# Tuning a minibinder against a thioredoxin-like fold protein

The target is a thioredoxin-like fold domain-containing protein from Bacteroidia.

Target sequence: MKIIIAATKTCTHRPKLEEQLQDAGLQYEVMYFEDHPELIDTYKLKTSPLLIVDNKVESVGMPEHSQITELKNNN

Starting binder: GLSPRTEAAAKAVMKRLAKKAAKLDPDFADWVDAVDDVEAKDLWSFLFILQYTLRKSKDPGARRLGDQILKVIKEIPAKDIDGLVDALEDVLAN

Computed backbone of the complex, before any changes:
Amino acid sequence: MKIIIAATKTCTHRPKLEEQLQDAGLQYEVMYFEDHPELIDTYKLKTSPLLIVDNKVESVGMPEHSQITELKNNN
Amino acid sequence: GLSPRTEAAAKAVMKRLAKKAAKLDPDFADWVDAVDDVEAKDLWSFLFILQYTLRKSKDPGARRLGDQILKVIKEIPAKDIDGLVDALEDVLAN
């Protein structure tokens, strides 16, 4: 399972999303749109942050706690 | 947090930008509703994504709008929501 947080560098929610994944014991990468603008093209993005799991958008914006729990259970 | 006035102004400016983008390039039509889910405190992030996408448009007017937005976010920090709103209202007036 490959987890990516996609966000702008100024995103106010990204640190909270990282904390949620860390608390769930999940490994993840952070990719910033400023460094990887092609993510905007690939996923047709309109917002930050996004949670991408196995190359699919799992959450637009902050995920629900139940989504994190399901990821933890499927890891 | 943001005052209700600032929050409303930021949301209004995002909607107006999305509508202007959609008038210039129909590929932006779905942005008009998508902006409703964007929080006012994330205005800078919305602008970054919008300007990047606009600057790739085949429509010269959409590309110019993208360039104007890029200039705004280069000069005004993300936390200065009132400053961003004021600058974007000037963009929309022209």

Every structure and outcome here is a computed prediction, untested by experiment.

## Helix 3 and its surroundings

Pick the word for the F48V variant's predicted binding: stronger or weaker?

Prediction: Much weaker. Binder F48, on helix 3, rests against target F33 and E34. Valine probably cannot reach as far as the ring, and the variant has no reliable pose. The starting binder remains the working design until a variant beats it.

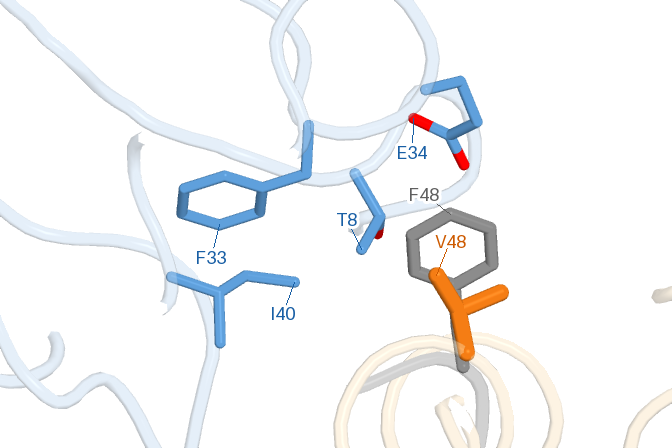
F48V near target F33 and E34, with the old side chain gray, the new one orange and target residues blue. The close-ups each come from a single predicted structure, whose polar contacts are dashed; the text counts only contacts that most of the models share.

Is V38F+F48N+K56F expected to keep, gain or lose binding?

Prediction: Likely to lose a great deal. Binder loop residue V38 only grazes target T47, but the other substitutions remove the F48 ring and K56's salt bridge to target D41. No convincing pose emerges, and the blame cannot be divided.

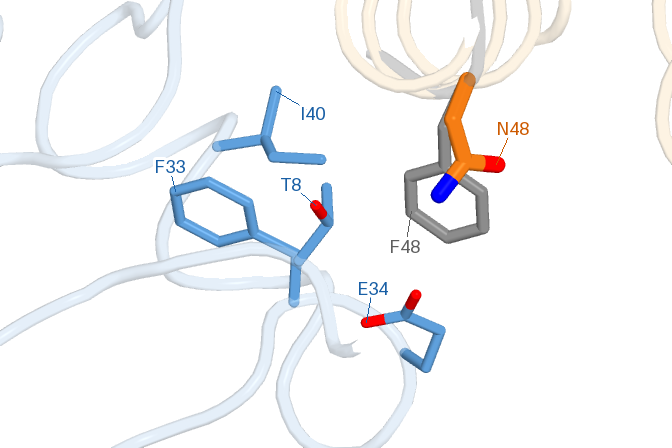
F48N, overlaid on the earlier design's pose, near target F33 and E34.

Will A78G bind worse in the model?

Prediction: Yes, worse. Binder A78 touches target T10 from a loop. Glycine gives up that contact, and binder A34 also loses target K46. The methyl group may supply both packing and loop stiffness.

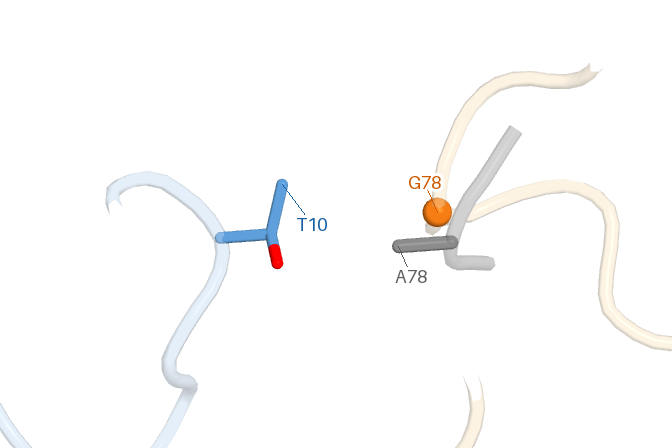
A78G beside target T10.

Stronger or weaker: what is predicted for F46M+I49Y+A78G?

Prediction: Far weaker, with no trustworthy pose. Binder F46 merely brushes target K46, whereas I49 nestles among target F33, I40, K46 and T47. Tyrosine may crowd that pocket, though A78G is already costly alone.

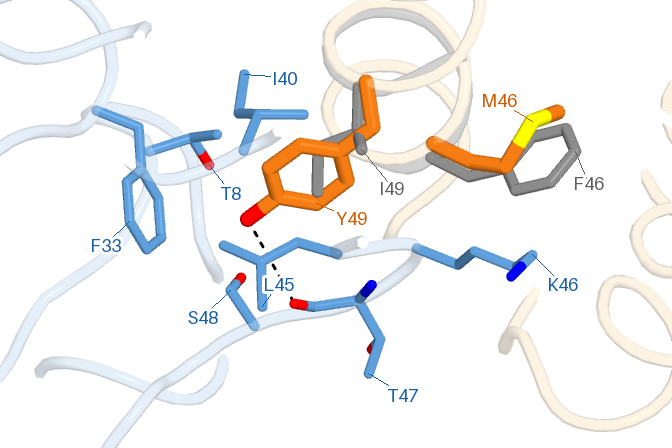
I49Y and F46M with target F33, I40, K46 and T47.

Should we expect E39D+I49M+Y52E to keep, gain or lose binding?

Prediction: Likely to lose heavily, with no dependable pose. Binder E39 hydrogen-bonds to target H13, I49 fills its pocket, and Y52 lies on target P37 and I40 while hydrogen-bonding to D41. Replacing that ring with an acid near D41 is one plausible culprit.

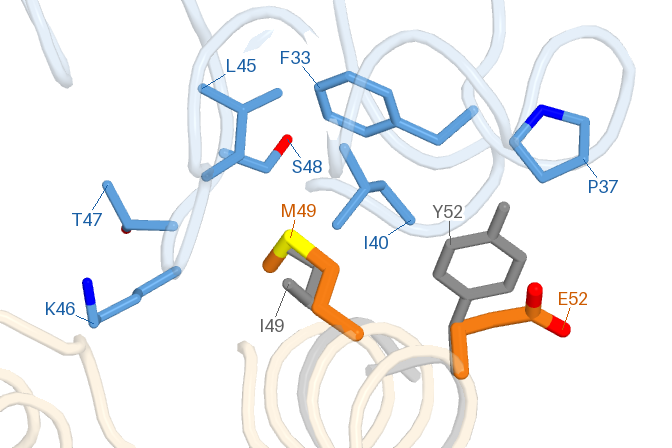
I49M and Y52E with target F33, P37 and I40.

Is F48A predicted to bind worse?

Prediction: Yes, worse. The ring that covers target F33 and E34 is gone, and the pose is uncertain. Alanine costs less than valine, so size cannot be everything; its greater comfort in helices may matter.

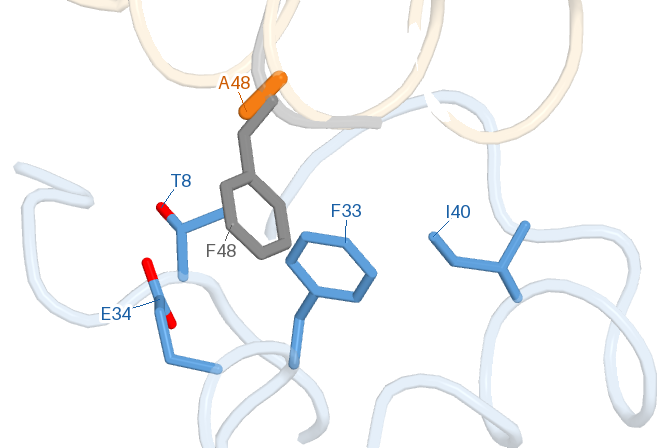
F48A near target F33 and E34.

Which word fits the modelled binding of D30W+W31R+F46Y, stronger or weaker?

Prediction: Much weaker, without a credible pose. Binder W31, on helix 2, leans on target K46, which binder D30 and F46 only skim. Arginine would replace an aromatic surface with a repelling charge, although its effect is not isolated.

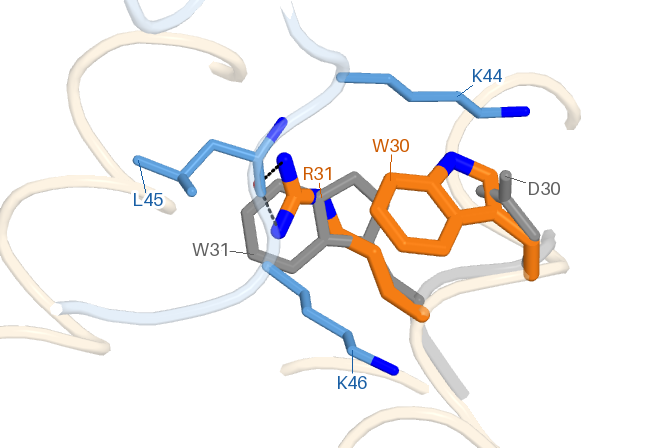
W31R and D30W near target K44, L45 and K46.

Does S45L look set to keep, gain or lose binding?

Prediction: Likely to lose a lot. Binder S45, on helix 3, fits against target T8 and hydrogen-bonds to it. Leucine's side chain cannot make that bond and is probably too bulky; no reliable pose is found.

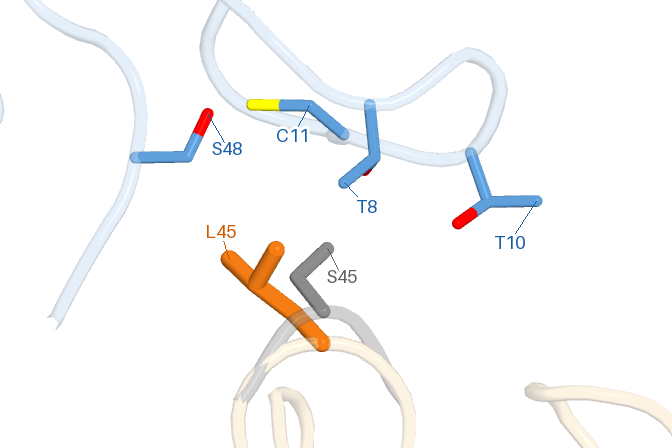
S45L among target T8, T10, C11 and S48.

Does the model have F48M binding worse?

Prediction: Yes, worse. Methionine keeps target F33 and touches T8, but lets go of E34. A flexible hydrophobic chain seems an incomplete stand-in for a flat ring.

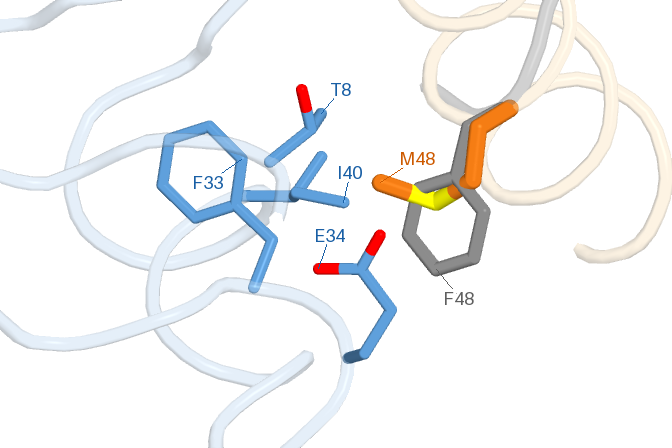
F48M with target T8, F33 and E34.

Is the expected binding of I49A stronger or weaker?

Prediction: Weaker. Alanine retains target I40 and K46 but loses F33 and T47, suggesting an underfilled pocket. Binder V38 picks up T47, while binder W44 slips off target T10.

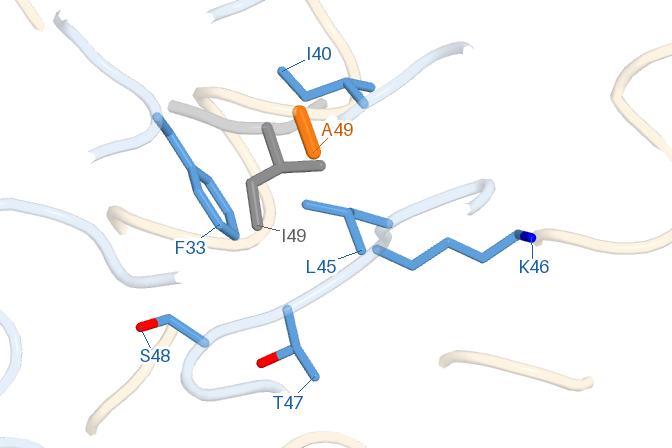
I49A with target F33, I40, K46 and T47.

## Facing the target's threonine loop

Is D42E expected to keep, gain or lose binding?

Prediction: Likely to gain. Binder loop residue D42 hydrogen-bonds to target T12 and H13. Glutamate gives up the H13 bond but adds one to T12's backbone and lies against both residues, perhaps thanks to its longer reach. This becomes the working design.

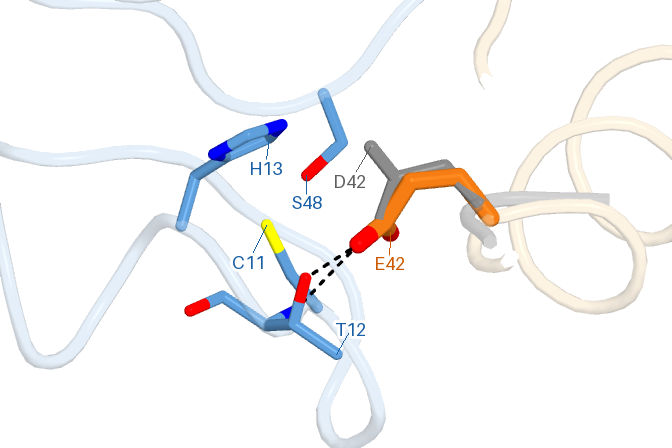
D42E beside target T12 and H13.

Will D37S+E42D+W44H bind worse in the model?

Prediction: No, far better. At the start of helix 3, binder H44 keeps tryptophan's packing on target T10 and adds a hydrogen bond, a natural match for a threonine hydroxyl. The restored D42 holds both kinds of bond to target T12 but no longer packs against H13. Position 37 has no lasting contact before or after.

Binder K41 and I49 gain target T12 and T8 respectively, while binder D30's salt bridge to target K46 and an S45 bond to target T10 disappear. Histidine is an appealing explanation, but is never tried alone. All three substitutions enter the working design.

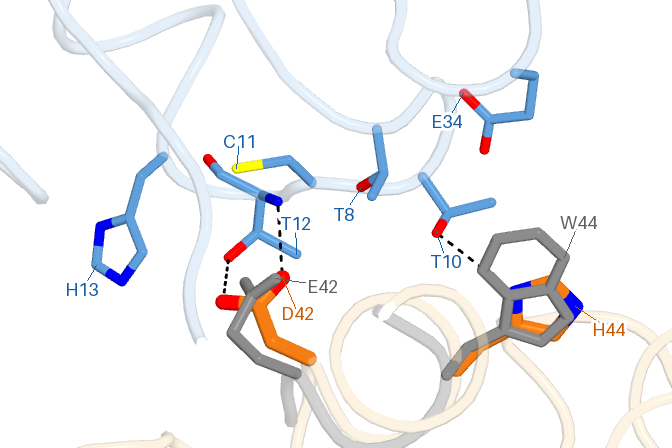
E42D and W44H with target T10, T12 and H13.

Stronger or weaker: what is predicted for E39V+K41A+S45A?

Prediction: Far weaker. Binder A45 still touches target T8 but cannot hydrogen-bond through its side chain, and binder F48 loses T8. K41A removes a like-charge pairing with target K16, along with most of the packing on T12. Position 39 stays marginal. Binder D42 gains a bond to target H13, apparently too little to compensate.

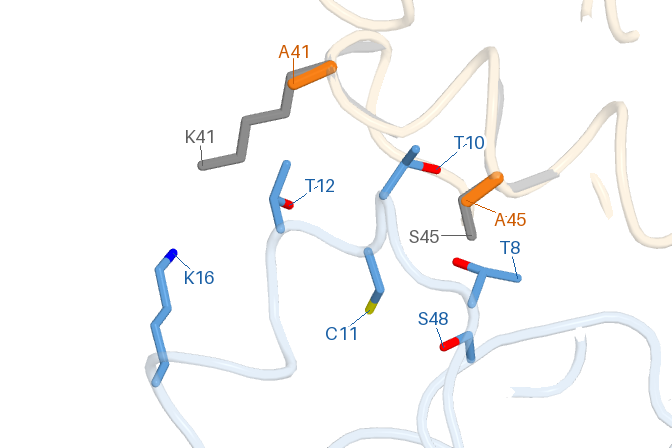
S45A and K41A with target T8, T12 and K16.

## The flanks and face of helix 3

Should we expect F46W+D67S+K71Q to keep, gain or lose binding?

Prediction: Likely to gain. Binder W46 only brushes target K46, as phenylalanine does, and positions 67 and 71 on helix 4 make no steady contact either way. The contacts do not explain the improvement. All three join the working design.

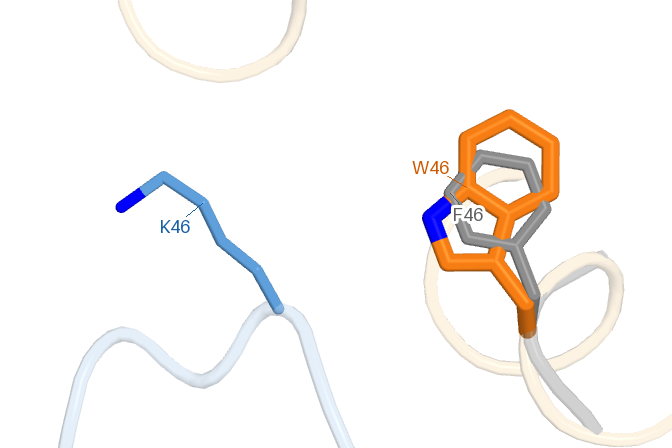
F46W beside target K46.

Is I49Y+K56R+A78F predicted to bind worse?

Prediction: Yes, far worse. Binder Y49 adds contact with target L45 and a hydrogen bond to target S48, R56 preserves the salt bridge to target D41, and F78 still touches target T10. However, binder H44 loses T10 entirely and S45 stops packing on target T8. The added bulk may push helix 3 off the threonine loop.

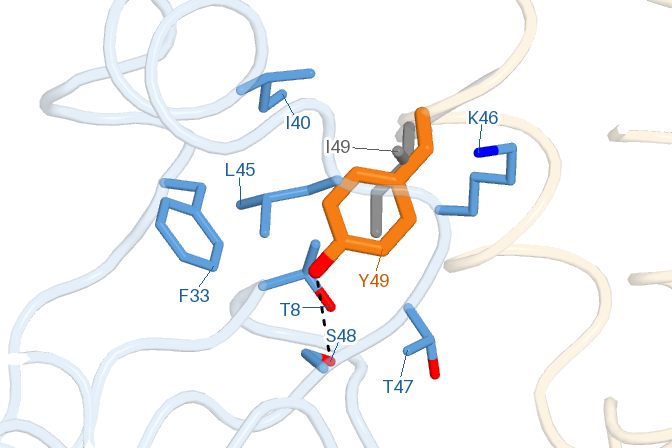
I49Y with target F33, I40, L45 and S48.

Which word fits the modelled binding of E39S+W46Y+F48Y, stronger or weaker?

Prediction: Weaker. Binder Y48 keeps target F33 and E34 but loses T8 and I40, which F48 reaches in the working design. Binder positions 39 and 46 shed their faint contacts, K41 leaves target T12, and S45 loses a backbone hydrogen bond to target T10. The extra hydroxyl may shift the ring, though three substitutions share the result.

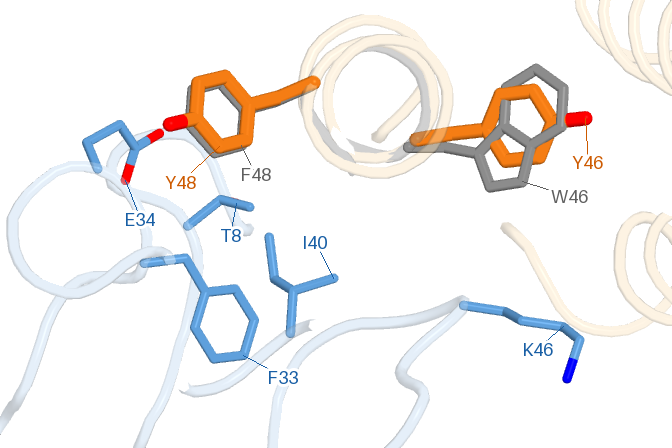
F48Y and W46Y with target F33, E34 and K46.

## The whole interface

The best design carries D37S+W44H+F46W+D67S+K71Q. It has a confidently modelled interface and is predicted to bind far better than the start.

Final binder: GLSPRTEAAAKAVMKRLAKKAAKLDPDFADWVDAVDSVEAKDLHSWLFILQYTLRKSKDPGARRLGSQILQVIKEIPAKDIDGLVDALEDVLAN

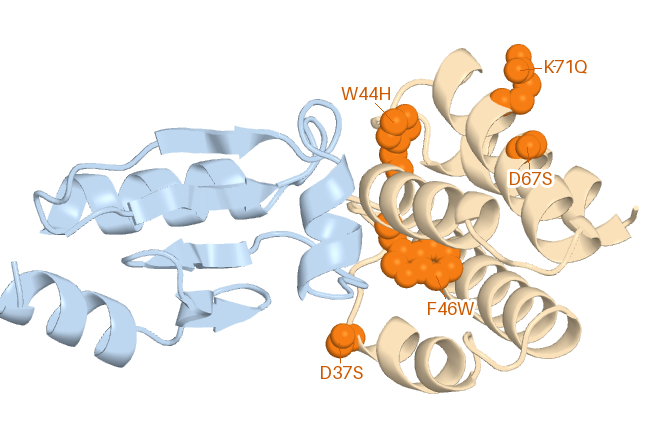
The final complex, with the target pale blue, the binder pale orange and side chains that differ from the start as orange spheres.

The predictions favor a hydrophobic center on binder helix 3: phenylalanine at 48 and isoleucine at 49, covering target T8, F33 and I40. Beside them, binder Y52 and K56 meet target D41 with a hydrogen bond and a salt bridge, and W31 rests on target K46, though these three are only ever changed in combination.

At the target's T8, T10 and T12, the predictions favor compact hydrogen-bonding partners: serine at binder 45, histidine at 44 and an acid at 42, with A78 packing alongside. They disfavor shrinking 48 or 49, leucine at 45 and glycine at 78. Both combinations containing tyrosine at 49 also fare poorly, suggesting that extra contacts in the pocket are not worth loosening the hold on the threonine loop.